Side-chain edits in a nanobody against a phage tail assembly chaperone

The starting design was a 125-residue nanobody, modelled against a helical surface of a tail assembly chaperone protein from an uncultured Caudovirales phage. All structures and binding effects described here were inferred by computation rather than observed.

Target sequence: MNKAEIKNSIITNIIVVDPNNIPDWCADWPEATELCDIGGSYVDGVFIPKPQPTPEPPPLEQQQAARALAYKNEADPIFFKAQRGEATQQEWLDKIEEIKLRYPYPEVIA

Starting nanobody sequence: EVQLVESGGGLVEAGGSLRLSCVASGLTSDDYFMAWFRQVPGQEREFVSHIIWNDGSTYYADSVKGRFTISRDNAKNAMYLQMNELKPDDTAVYYCAAFLFRRSGGLFIPTKAFWGQGTQVTVSS

Residues are numbered sequentially along each chain, not by an antibody scheme. The nanobody gathered Phe33 of CDR1, Ile52 of CDR2, and Phe108 and Pro110 of CDR3 around the target's Phe79 and Phe80. Its framework Phe47 and CDR2 residues His50 and Tyr59 met target Arg84, with His50 forming a hydrogen bond. From CDR3, Arg103 made a salt bridge to target Asp76, and Leu107 lay against target Tyr71 and Ile96. Each round edited the nanobody and compared the result with the best design so far, called the reference.

The first round introduced F33I/F101W/G105I. Phe33 had touched target Phe79, Phe80 and Gln83, while in CDR3 Phe101 had no stable contact and Gly105 grazed target Ala68 and Tyr71. The variant was predicted to bind about as well as the reference and was not kept. Ile33 retained only Phe80, Trp101 found no steady partner, and Ile105 reached target Gln64, so losses and gains may have cancelled.

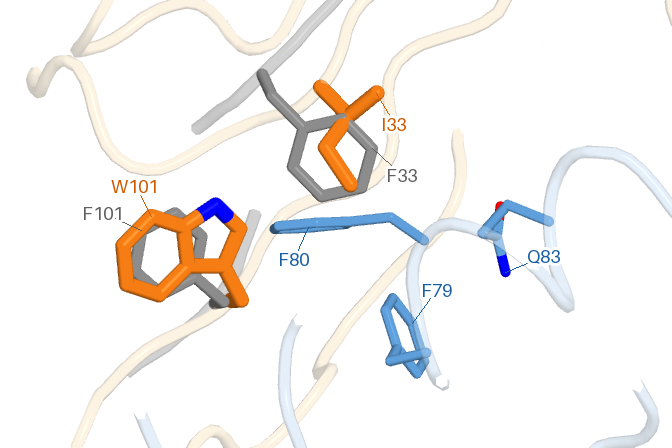
F33I and F101W near target Phe79, Phe80 and Gln83, with old side chains in gray, new ones in orange and target residues in blue. In every panel, a dashed line is a polar contact in that particular model; only those that persist from model to model count as bonds in the text.

The second round combined W53G, at a CDR2 residue without lasting target contact, with L107I, at the leucine against target Tyr71 and Ile96. Binding was expected to fall far below that of the reference. No reliable pose emerged, and the two edits could not be separated.

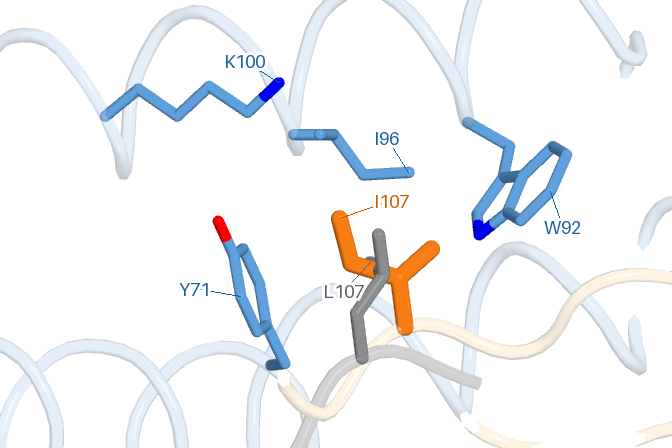
L107I with target Tyr71, Trp92, Ile96 and Lys100.

The third round changed that leucine alone, through L107V. Predicted binding was greatly diminished, and the nanobody could not be placed with confidence. Valine is shorter and branches nearer the backbone, which suggested that the target's Tyr71 and Ile96 needed leucine's particular reach and shape.

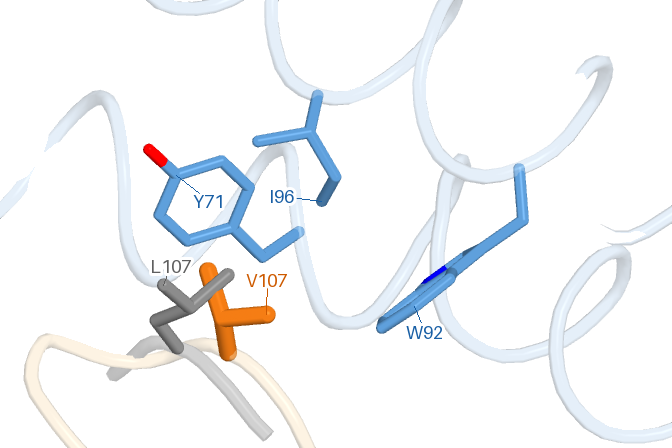
L107V with target Tyr71, Trp92 and Ile96.

In the fourth round, F33Y/Y59R altered the ring beside target Phe79, Phe80 and Gln83 and the tyrosine against target Arg84. The variant was a much worse predicted binder than the reference, with no dependable pose. A hydroxyl in a nonpolar patch or a positive charge beside Arg84 could each have been responsible.

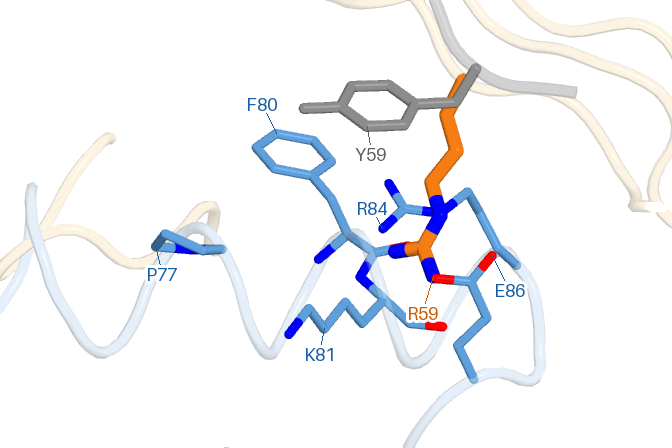
Y59R, overlaid on the earlier pose, near target Phe80, Lys81, Arg84 and Glu86.

The fifth round brought H50L/Y59F/L107G. His50 had touched target Phe80 and Arg84, Tyr59 also met Arg84, and Leu107 contacted Tyr71 and Ile96. Binding was expected to decrease sharply, and the pose was uncertain. Leucine could not supply His50's hydrogen bond and glycine removed the side chain at 107, although neither loss was isolated.

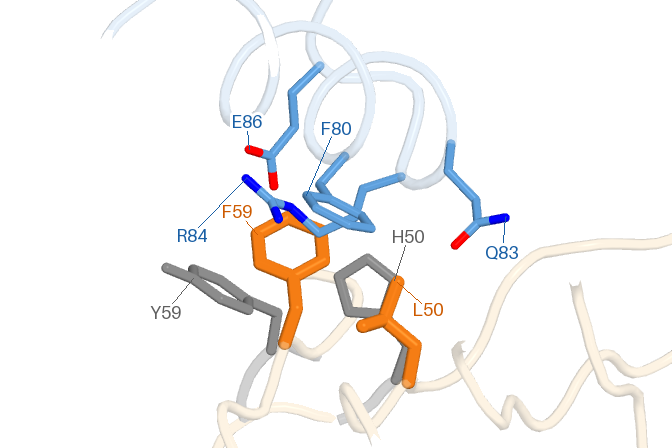
H50L and Y59F, overlaid on the earlier pose, near target Phe80, Gln83, Arg84 and Glu86.

The sixth round made F101W/F108L/K112A, all in CDR3. Of the old residues, only Phe108 had steady contacts, with target Phe79 and Phe80. Predicted binding was enhanced, and the variant became the reference. Leu108 kept both partners and added target Asp76, Trp101 now rested against Phe80, and Ala112 made no stable contact. A closer fit around the target's phenylalanines was plausible, but this round could not apportion the credit.

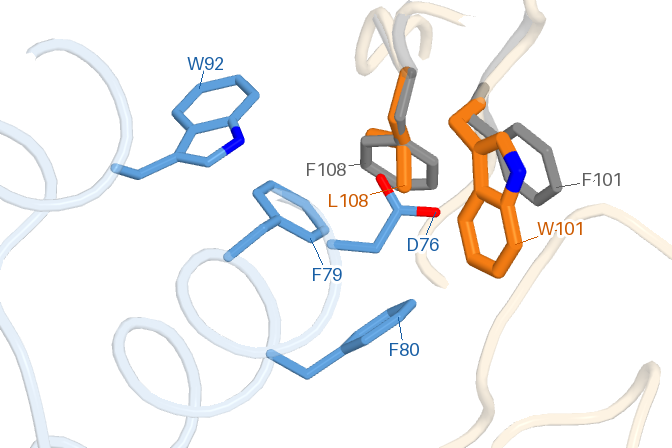
F108L and F101W with target Asp76, Phe79, Phe80 and Trp92.

The seventh round applied F33I alone to the residue touching target Phe79, Phe80 and Gln83. The variant was predicted to be a better binder than the reference and replaced it. Ile33 gave up Phe79 but held Phe80 and, unlike in the first round, Gln83. A smaller hydrophobic side chain may have eased crowding now that Trp101 also met Phe80.

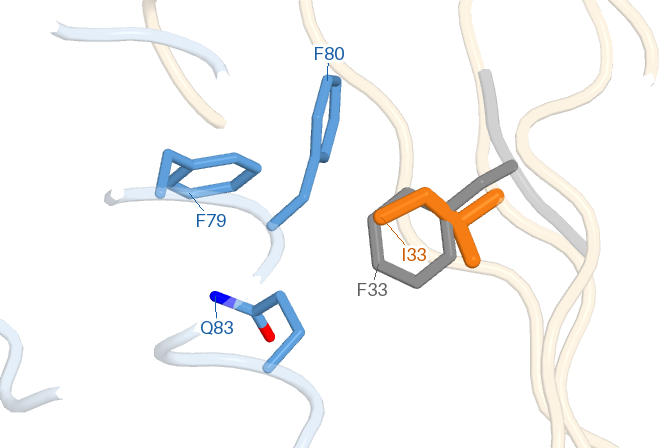
F33I with target Phe79, Phe80 and Gln83.

The eighth round paired G106W with L107V in CDR3. Gly106 had only brushed target Ala68 and Tyr71, whereas Leu107 sat against Tyr71 and Ile96. Binding was expected to drop steeply, and no trustworthy pose was found. Since L107V alone had behaved similarly, little could be concluded about the tryptophan.

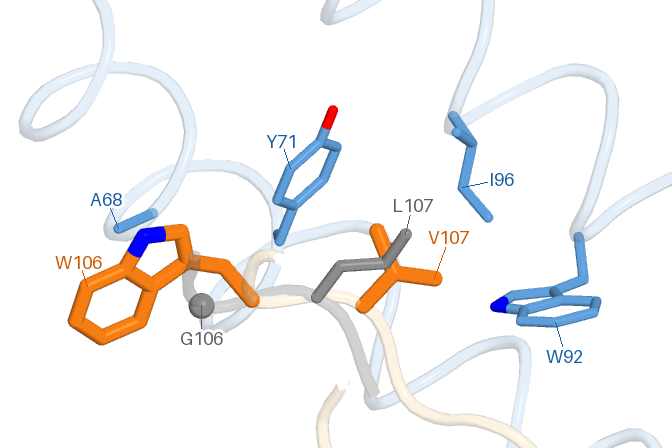
L107V and G106W with target Ala68, Tyr71, Trp92 and Ile96.

The ninth round, G106N/L108M, changed the same lightly contacting glycine and the leucine against target Asp76, Phe79 and Phe80. Predicted binding was strongly diminished. Asn106 nevertheless pressed against Ala68 and Tyr71, and Met108 kept the leucine's partners, so the contacts did not explain the result. The loop may have needed glycine's backbone freedom, or methionine may have fitted less well.

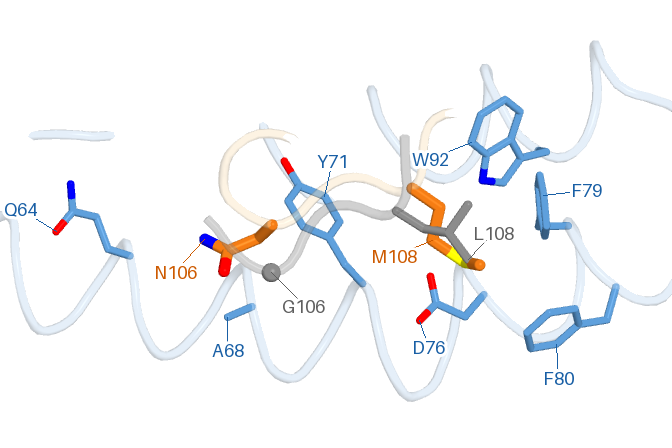
L108M and G106N with target Ala68, Tyr71, Asp76, Phe79 and Phe80.

In the tenth round, Y59D replaced the tyrosine lying against target Arg84. The variant was a far worse predicted binder than the reference, although Asp59 formed a salt bridge with that arginine. Framework Phe37 gained contact with target Arg84, Phe47 with Glu86 and Trp101 with Phe79, while Ile33 lost Gln83 and Pro110 lost Trp92. The nanobody had apparently shifted, and the charge pair seemed a poor substitute for an aromatic face against the arginine.

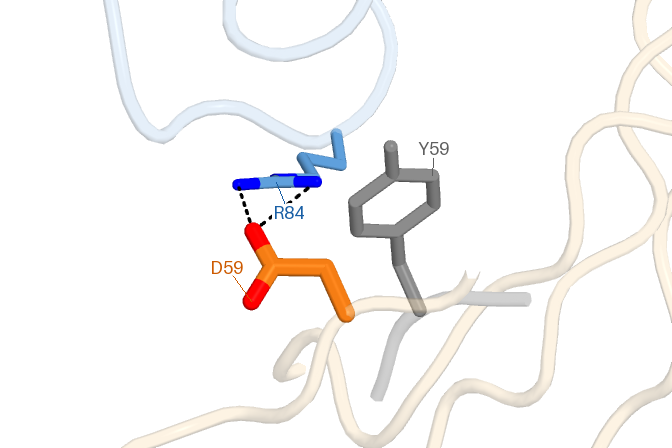
Y59D with target Arg84.

The eleventh round introduced F99I/G105I in CDR3, where Phe99 had skimmed target Gln83 and Gly105 had skimmed Ala68 and Tyr71. Binding was expected to increase, and both edits entered the reference. Ile99 settled against Gln83 and Ile105 against target Gln64, probably turning marginal contacts into useful packing. Neither edit was tested alone, and the Gln64 contact had also appeared in the first round without a net gain.

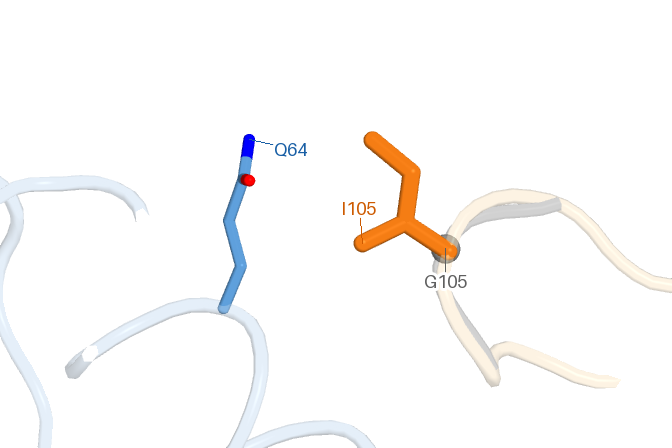
G105I with target Gln64.

The twelfth round made N54S at a CDR2 position with no persistent target contact. Predicted binding was essentially preserved, and the reference stood. Ser54 likewise found no partner, as might be expected of a small polar exchange outside the interface.

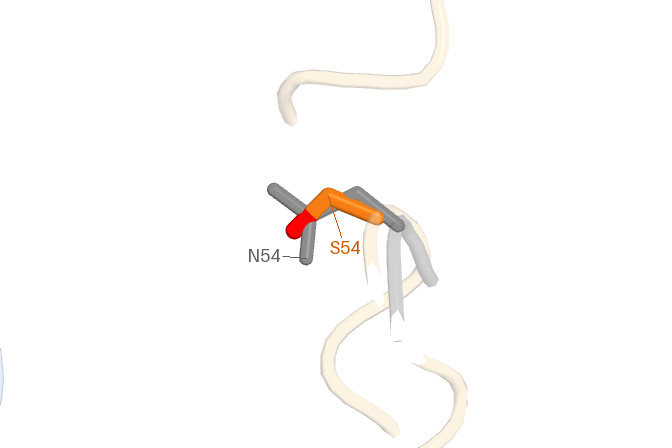
N54S, with no target residue close enough to be drawn.

In the thirteenth round, L108F restored the original residue at the position touching target Asp76, Phe79 and Phe80. The variant was predicted to bind much worse than the reference. Phe108 had the same partners, but Ile33 lost target Gln83, suggesting that the larger ring displaced its neighbours. This isolated the value of Leu108, at least within the edited interface.

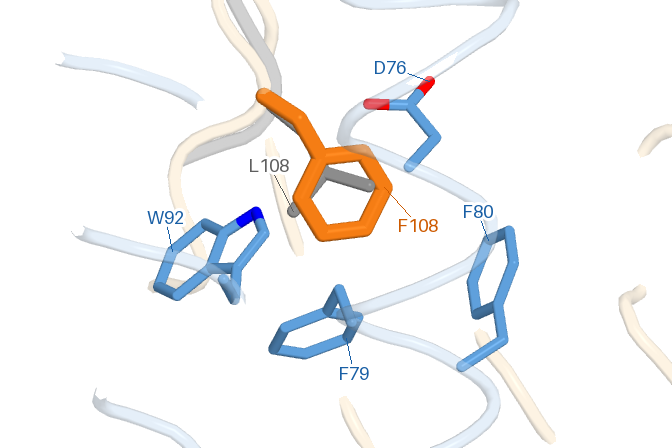
L108F with target Asp76, Phe79, Phe80 and Trp92.

The fourteenth round joined N54S with I109V in CDR3, and neither old residue had steadily touched the target. Binding was expected to stay roughly level, so the edits were not adopted. The new residues also lacked stable contacts, which probably explained their tolerance.

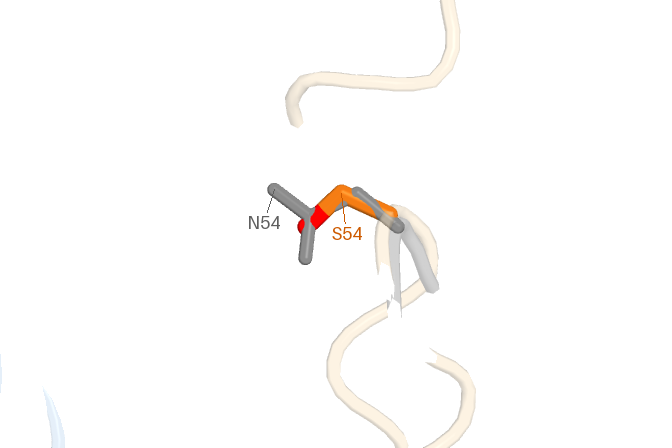
N54S, again with no target residue within drawing range.

The fifteenth round made I33G/L107D, replacing the isoleucine against target Phe80 and Gln83 and the leucine against Tyr71 and Ile96. Predicted binding was severely diminished, with no credible pose. Removing a hydrophobic side chain and bringing a charge to a nonpolar patch were both likely to be costly.

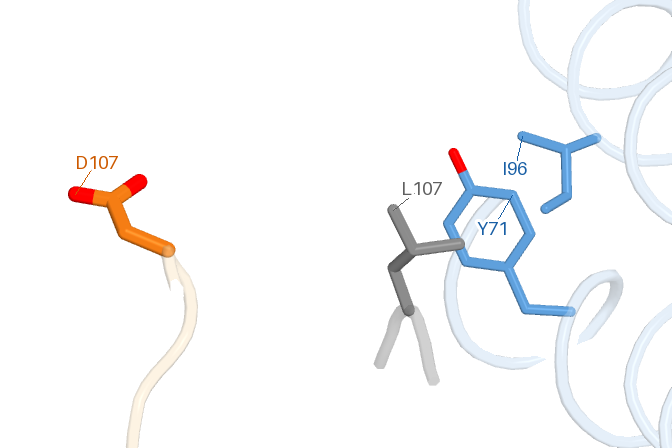
L107D, overlaid on the earlier pose, with target Tyr71 and Ile96.

In the sixteenth round, I52S changed the CDR2 isoleucine resting against target Phe80. The variant was a far worse predicted binder than the reference. Ser52 made no lasting contact and Ile33 lost target Gln83, although Trp101 gained Phe79. Serine was presumably too small and polar to cover the Phe80 ring.

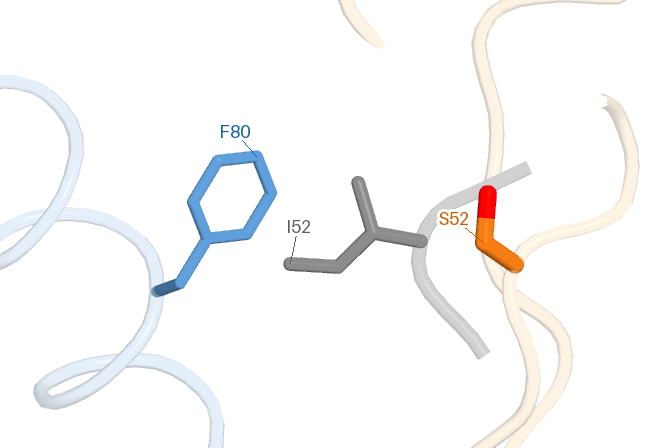
I52S with target Phe80.

The seventeenth round combined L108I and P110W. Leu108 had touched target Asp76, Phe79 and Phe80, and Pro110 had touched Phe79 and Trp92. Binding was expected to decrease greatly. Ile108 lost steady contact and Trp110 only grazed Trp92, while the nanobody's Trp101 and Thr111 now met Phe79. Altered branching, added bulk or the loss of proline's rigidity may have reshaped the loop.

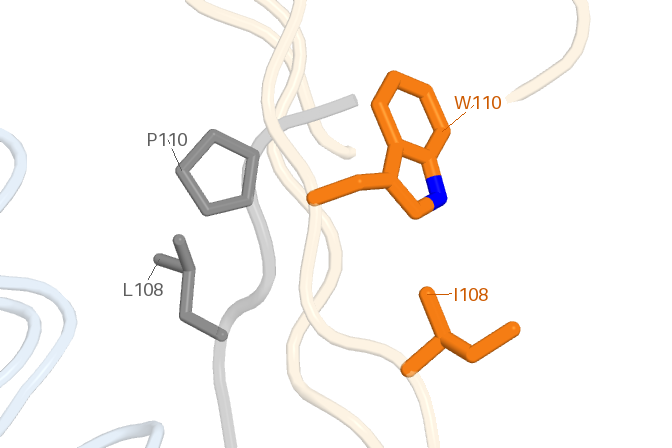
L108I and P110W, with the earlier nanobody overlaid on the new pose and no target residue close enough to be drawn.

The best design overall was therefore that of the eleventh round, carrying F33I/F99I/F101W/G105I/F108L/K112A. It had a confidently modelled interface and was predicted to bind far better than the starting design.

Final nanobody sequence: EVQLVESGGGLVEAGGSLRLSCVASGLTSDDYIMAWFRQVPGQEREFVSHIIWNDGSTYYADSVKGRFTISRDNAKNAMYLQMNELKPDDTAVYYCAAILWRRSIGLLIPTAAFWGQGTQVTVSS

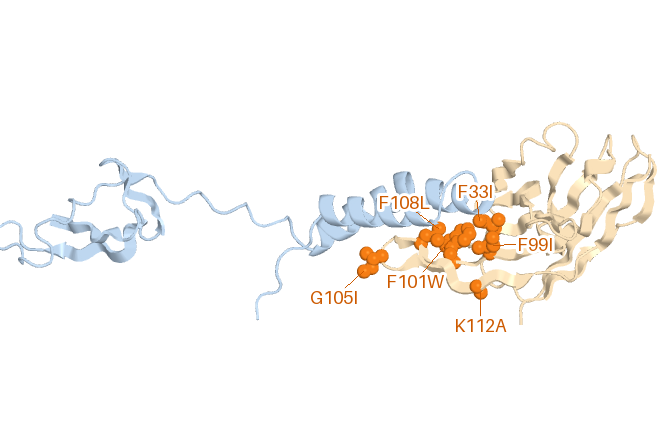
The final complex, with the target in pale blue, the nanobody in pale orange and side chains differing from the start as orange spheres.

Against this target, the predictions favored closely fitted hydrophobic side chains around Phe79, Phe80 and Gln83. Single edits supported the nanobody's Ile33, Ile52 and Leu108, with aliphatic residues preferred to phenylalanine at 33 and 108 in the edited interface. The target's Tyr71 and Ile96 appeared to require Leu107, since every variant that changed it lost a reliable pose. Target Arg84 was best served by aromatic Tyr59 alongside Phe47 and hydrogen-bonding His50. Ile99, Trp101 and Ile105 added packing but were supported only in combination, Pro110 was never changed alone, and the salt bridge from Arg103 to target Asp76 went untested.

The predictions argued against shortening residue 107, making residue 52 small and polar, enlarging residue 108, or trading Tyr59 for a charge, and more tentatively against replacing Gly106. Conservative changes at the non-contacting positions 54 and 109 made little difference. Throughout, an added contact or salt bridge was no guarantee of better predicted binding, especially when the surrounding packing was disturbed.